The target is a DUF2096 family protein from a Candidatus Bathyarchaeota archaeon.

Target sequence: MGYLTAWKVLEQMIADLRKRGIAIPADIMNDLKSAKILINILKADPCHIETSQKVEGYLLNIESYLVSQGQKRFGANYVEEWLRRLDEASQRPHEEEVAEEEKIRFIPGLPREQKWIRVKPTAEFTLERIKALAKEANLLFNVQSDGYLLVYGEDERIKEFVKKMATKYGLKEEK

Starting binder: SVFALMSEEEIRLVRYAFFFAVSPKNRTNIEFFIPDPDSPDPKDGLYFALDYEKRTVIIRRKGRIFFYNFYMMRRMLERAQ

The predicted pose of the binder on its target:
Amino acid sequence: MGYLTAWKVLEQMIADLRKRGIAIPADIMNDLKSAKILINILKADPCHIETSQKVEGYLLNIESYLVSQGQKRFGANYVEEWLRRLDEASQRPHEEEVAEEEKIRFIPGLPREQKWIRVKPTAEFTLERIKALAKEANLLFNVQSDGYLLVYGEDERIKEFVKKMATKYGLKEEK
Amino acid sequence: SVFALMSEEEIRLVRYAFFFAVSPKNRTNIEFFIPDPDSPDPKDGLYFALDYEKRTVIIRRKGRIFFYNFYMMRRMLERAQ
Repeated sequence: MGYLTAWKVLEQMIADLRKRGIAIPADIMNDLKSAKILINILKADPCHIETSQKVEGYLLNIESYLVSQGQKRFGANYVEEWLRRLDEASQRPHEEEVAEEEKIRFIPGLPREQKWIRVKPTAEFTLERIKALAKEANLLFNVQSDGYLLVYGEDERIKEFVKKMATKYGLKEEK
Repeated sequence: SVFALMSEEEIRLVRYAFFFAVSPKNRTNIEFFIPDPDSPDPKDGLYFALDYEKRTVIIRRKGRIFFYNFYMMRRMLERAQ
């Protein structure tokens, strides 16, 4: 999951900034404490989406502040090293051998040179709306047994489909 | 990060897919595969899978597989812009 390991890197960055004479605002320290409490709650209830979203928000807020201060005071190279450590903290870099049946999906019967996308329909982006978008892009589609719509065809049309899907039915506001 | 293994266009596709999936209106799963145009091996390409409930993203590129939580993915996408 990686929340705790990311939290630890941010804590280490705070310590390094303090060592270099930078005062960390109390609200950032409070966010760090709140995130830790929520991360511990997630250990007991890992599927609690609202708690996970709060952790994500706290970590982003802390990181944004630390990156801004680190860049302002010590430059881009300082910040890039910490960001590299943060990127590594949420992954298993030496454990990337993939059990294909667990981590990478193959589409039976589809030529391997075919490009594809699978989308789970929602109340707003319904199956019919996904089909309509696929037709506009001149793509083939079918409904799979798990309820996802499989859309497939030429590379450039798939890329356009992804872009249109995101811009037509996504919102610009991100979390 | 995995973005060091990807083209600018591939990063944009990941950005589109990620922000679509996590949008409050959608909150859904999305998965795709785009073959590498420069490789004769059809298994070479960009694989992306987002699981909204697990709050995870899997990206495979150039034989390597990366697991990210949504926090890390947002950071990477903001920095790549």

Every structure and binding effect below is a computed prediction, not an experimental measurement.

## Variant 1: F66H

What is the predicted verdict on F66H?

Result: Neutral. The binder's F66, in strand 4, rests against target Q91, while histidine finds no lasting partner. That contact appears dispensable, and the starting design remains the current lead.

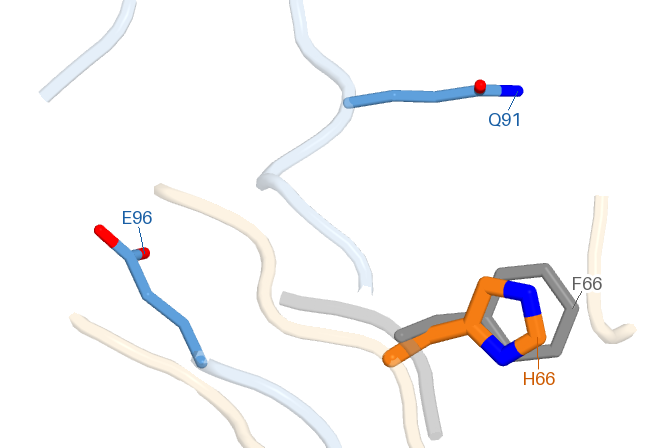
F66H beside target Q91 and E96, with the old side chain in gray, the new one in orange and target residues in blue. Dashes in these pictures mark polar contacts in a single prediction; a bond that most other predictions lack is treated as absent in the text.

## Variant 2: R55Y

Is the R55Y variant predicted to bind worse?

Result: Yes, worse. In binder strand 3, R55 lies against target S52 and Q53 and forms a salt bridge with E56. Tyrosine touches I49 and S52 but cannot pair charges, and binder T56 loses target M1. These losses may matter in this setting, and the edit is dropped.

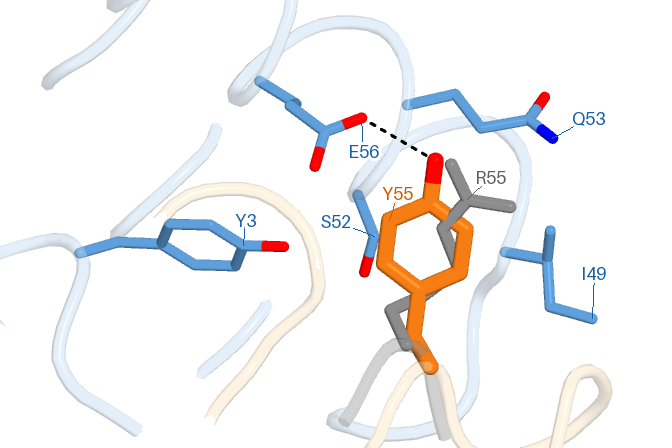
R55Y near target I49, S52, Q53 and E56.

## Variant 3: F20E

Would switching to F20E improve predicted binding?

Result: No, it is a large setback. F20, in binder helix 1, nestles among target F125, M165, A166 and Y169. With glutamate, the complex can no longer be modelled with confidence, probably because a charge is costly to bury in such a hydrophobic pocket. F20 stays.

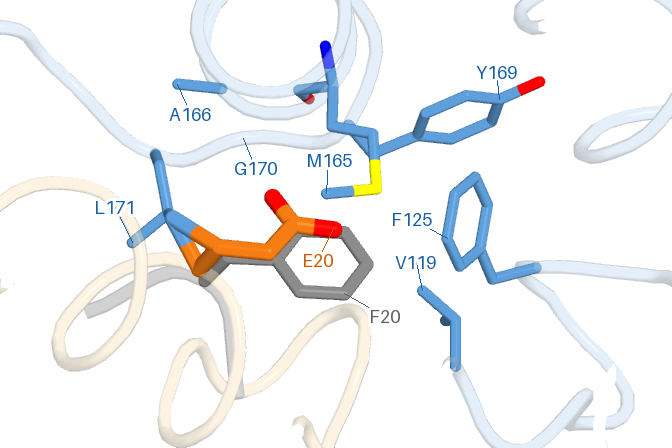
F20E among target V119, F125, M165, A166 and Y169.

## Variant 4: P42E and R55Y

Which way do P42E and R55Y together shift predicted affinity?

Result: Downward. Binder loop residue 42 already touches target R112, and glutamate adds a salt bridge to it. Y55 trades arginine's salt bridge with target E56 for a hydrogen bond. Elsewhere, binder I34, T56 and N69 lose contacts, and binder K54 nears the like-charged target K103. P42E is never tested alone, so its share is unclear. Neither edit is kept.

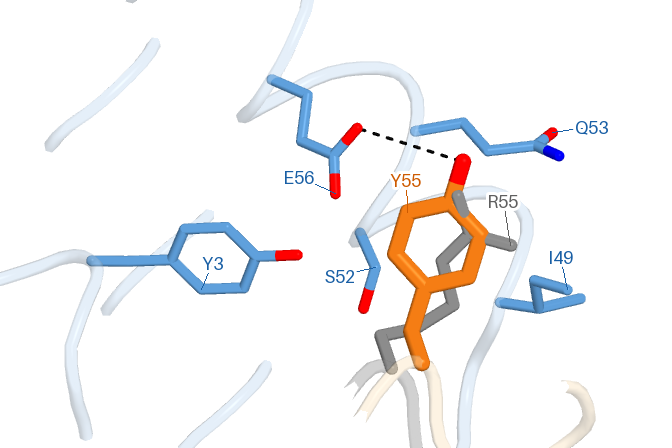
R55Y in the paired variant, with target I49, S52, Q53 and E56.

## Variant 5: I34L and I65T

Do I34L and I65T leave predicted binding unchanged?

Result: No, it goes up. In binder strand 1, I34 meets only target I158, whereas leucine also reaches K115 and K159. In strand 4, I65 leaves target I104, and its replacement sits against E100. Leucine's shape may fit better, and polar threonine may suit an acidic neighbor, but their effects cannot be separated. Both enter the current lead.

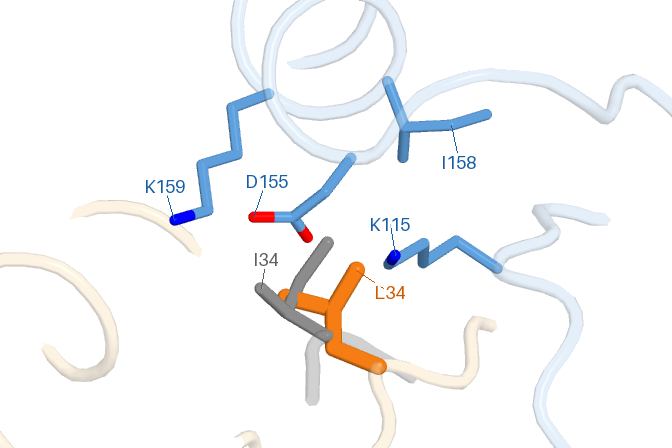
I34L with target K115, D155, I158 and K159.

## Variant 6: M72Y

Does M72Y hold the target more firmly than the current lead in the predictions?

Result: No, about as firmly. M72, in binder helix 2, touches target G2 and S90. Tyrosine lies against A6, L86 and S90 and hydrogen-bonds to the L86 backbone. The ring evidently fits, but its new contacts bring no clear gain, so M72 stays.

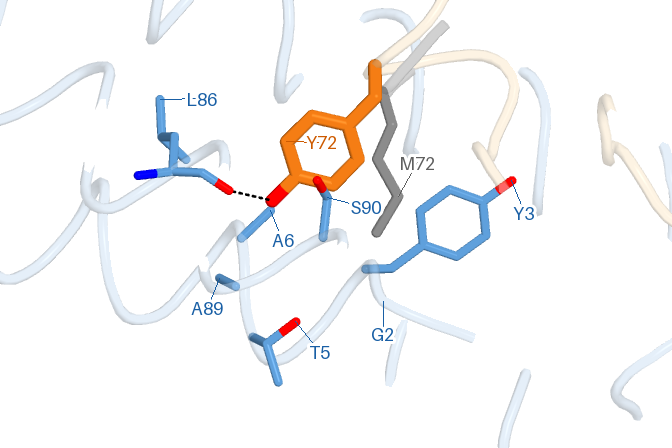
M72Y near target G2, A6, L86 and S90.

## Variant 7: S1H and Y71A

How do the predictions judge S1H with Y71A?

Result: Detrimental. Y71, in binder helix 2, sits among target A6, L59, L60 and L86 and hydrogen-bonds to E63, while alanine touches only E56. At the binder's N-terminus, S1 has a backbone hydrogen bond to target Q91, and histidine merely grazes D87. Removing the ring from its hydrophobic patch is a plausible cause, though S1H may contribute. Both are discarded.

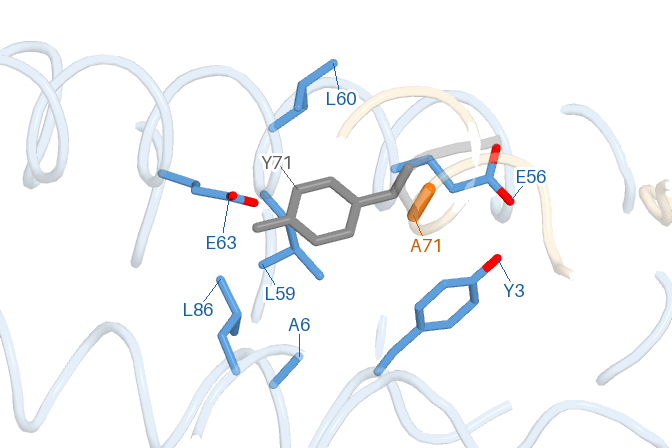
Y71A with target A6, E56, L59, L60, E63 and L86.

## Variant 8: P35H

Should we expect P35H to bind worse?

Result: No, better. P35, in binder strand 1, leans on target K115. Histidine contacts E113 and forms a backbone-to-backbone hydrogen bond with Q114. Proline has no amide hydrogen to donate, so replacing it probably lets the strand pairing extend. Binder L34 also gains target D155, while binder Y47 loses target W116. P35H joins the current lead.

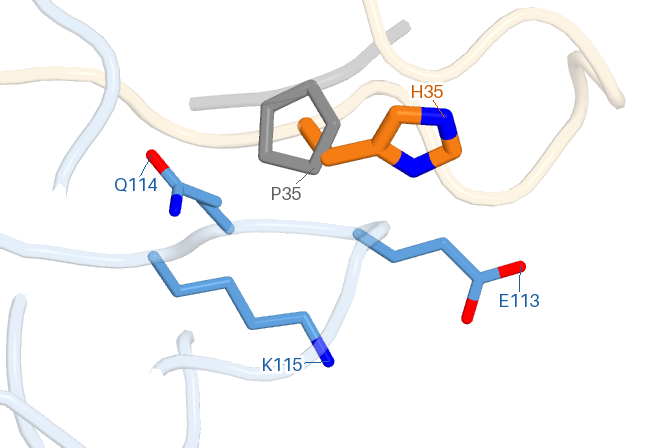
P35H alongside target E113, Q114 and K115.

## Variant 9: F67R

Would F67R be a predicted upgrade on the current lead?

Result: No, it is a lateral move. In binder strand 4, F67 lies against target R92, and arginine meets H94 instead. The position seems to accept either an aromatic or a charged side chain. F67 is retained.

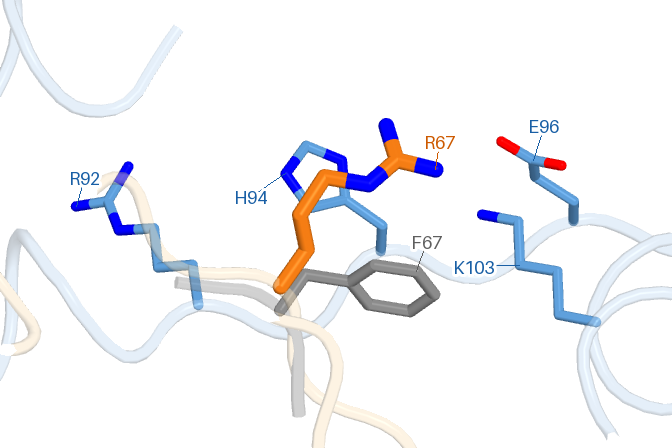
F67R near target R92 and H94.

## Variant 10: F19Y and E31P

Where does predicted affinity head with F19Y and E31P?

Result: Sharply downward. E31, in binder strand 1, forms salt bridges with target R105 and R118. Proline loses both, although a backbone hydrogen bond to R118 survives, and nearby binder N29 loses its backbone bond to target K120. In helix 1, F19 rests against target L171, which tyrosine only brushes. Lost charge pairing and a disturbed strand are likely causes, but F19Y cannot be ruled out. Neither is kept.

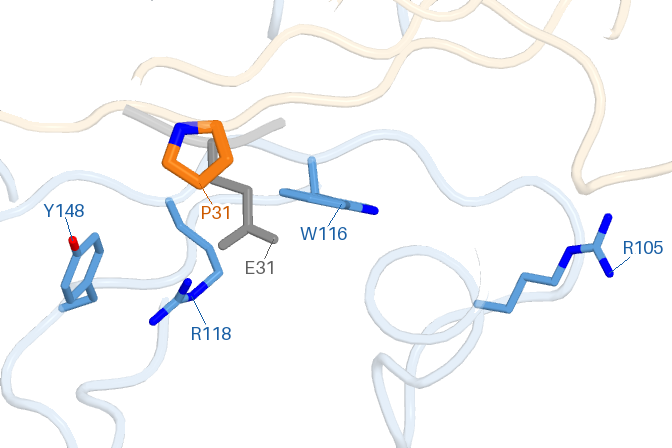
E31P with target R105, W116 and R118.

## Variant 11: Y52A and N69L

Does predicted binding stay the same with Y52A and N69L?

Result: Yes, essentially. Alanine in the binder's loop gives up Y52's hydrogen bond to target Q53. In strand 4, leucine loses N69's bond to the target M1 backbone but touches G2 and Y3. Binder Y71 also loses its bond to target E63, while binder F67 gains a backbone bond to target Q91. The lost bonds appear replaceable, and the current lead stands.

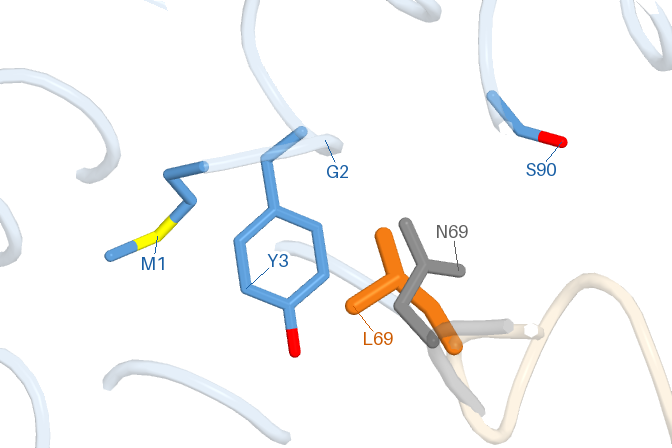
N69L near target M1, G2 and Y3.

## Variant 12: S23D

Is S23D expected to give a firmer grip?

Result: No, much the same. Binder loop residue S23 sits against target G170, and aspartate only skims G170 and L171. The new charge finds no partner and seems to cost little. S23 stays.

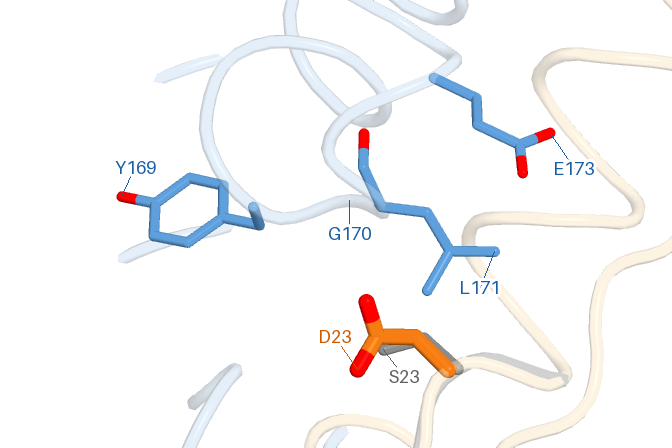
S23D beside target G170 and L171.

## Variant 13: R55Y

What is the predicted verdict on R55Y, made on the current lead?

Result: Beneficial. Arginine's contacts with target S52 and Q53 and its salt bridge with E56 give way to a ring resting against I49. Yet tyrosine also reaches I49 in variants 2 and 4, which fare worse, so these contacts do not explain the reversal. The edit may depend on the binder now carrying L34, H35 and T65. R55Y is carried forward.

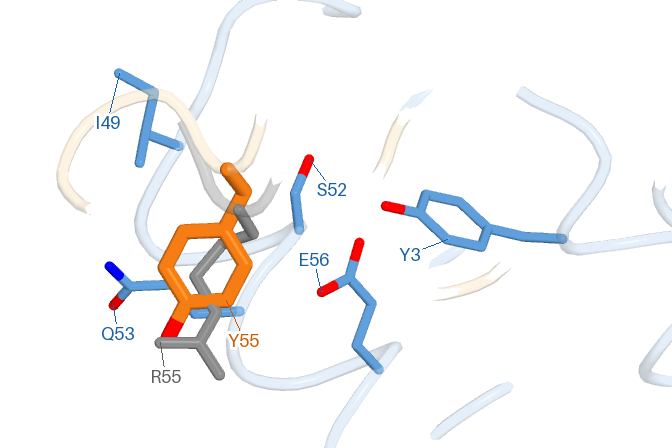
R55Y near target I49, S52, Q53 and E56.

## Variant 14: R79E

Will R79E weaken predicted binding?

Result: No, it is about equal. R79, in binder helix 2, only grazes target D87, and glutamate makes no sustained contact. The binder shifts on the target, with its F33 gaining target I104 and its Y55 losing target I49, among other changes. The charge reversal is probably tolerated because the position is peripheral. It is not adopted.

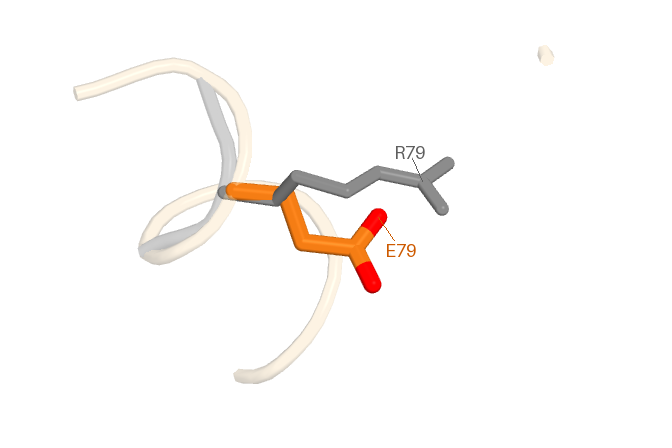
R79E, with the old binder laid onto the new pose and no target residue close enough to draw.

## Variant 15: F70M and R79W

Would taking on F70M and R79W improve predicted binding?

Result: No, it is a sideways step. In binder helix 2, F70 and R79 make only glancing contact with target E56 and D87, respectively. Neither replacement engages the target consistently, which suggests that hydrophobic side chains have little to reach here. Both are left out.

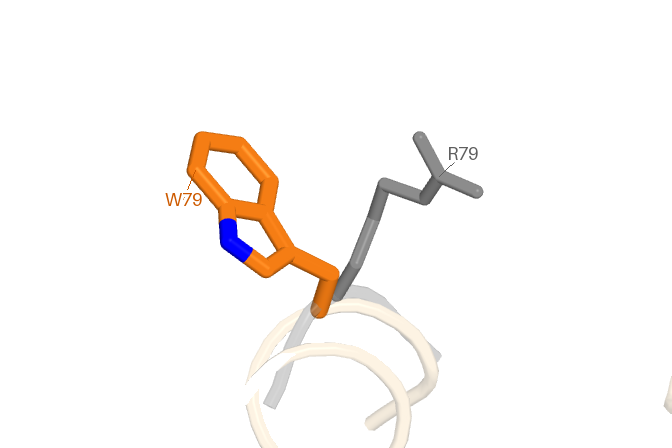
R79W, with the old binder laid onto the new pose and no target residue within drawing range.

## What this target wants

The best design is variant 13, which carries I34L, P35H, R55Y and I65T. It is predicted to bind far better than the starting design, with a confidently modelled interface.

Final binder: SVFALMSEEEIRLVRYAFFFAVSPKNRTNIEFFLHDPDSPDPKDGLYFALDYEKYTVIIRRKGRTFFYNFYMMRRMLERAQ

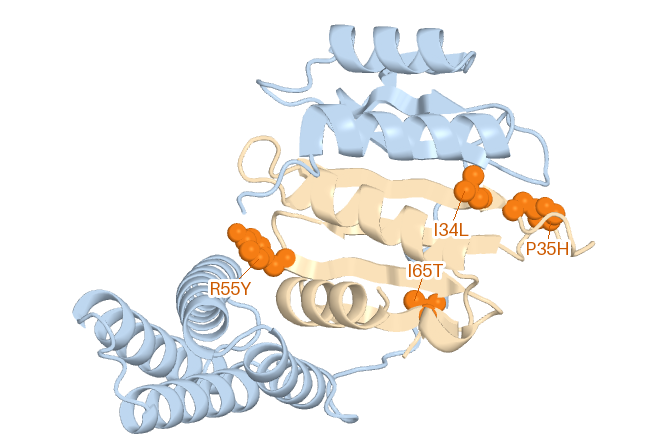
The final complex, with the target in pale blue, the binder in pale orange and side chains changed from the start as orange spheres.

The predictions favor a binder strand, residues 28 to 35, paired with the target's backbone from Q114 to K120. They favor an acidic side chain at binder position 31, facing target R105 and R118, and histidine over proline at 35. Leucine at 34, against target I158, is favored together with threonine at 65.

The predictions also favor large aromatic side chains in the hydrophobic patches: binder F20 among target F125, M165 and Y169, and binder Y71 by target A6, L59 and L60. The evidence for E31 and Y71 comes from paired edits. Tyrosine at binder position 55 helps only once the other retained edits are present.

The substitutions tried at binder positions 23, 52, 66, 67, 69, 70, 72 and 79 change little, and an extra hydrogen bond or salt bridge guarantees no gain. What the predictions suggest avoiding is a charge at position 20, a tiny side chain at 71, and proline in the pairing strand.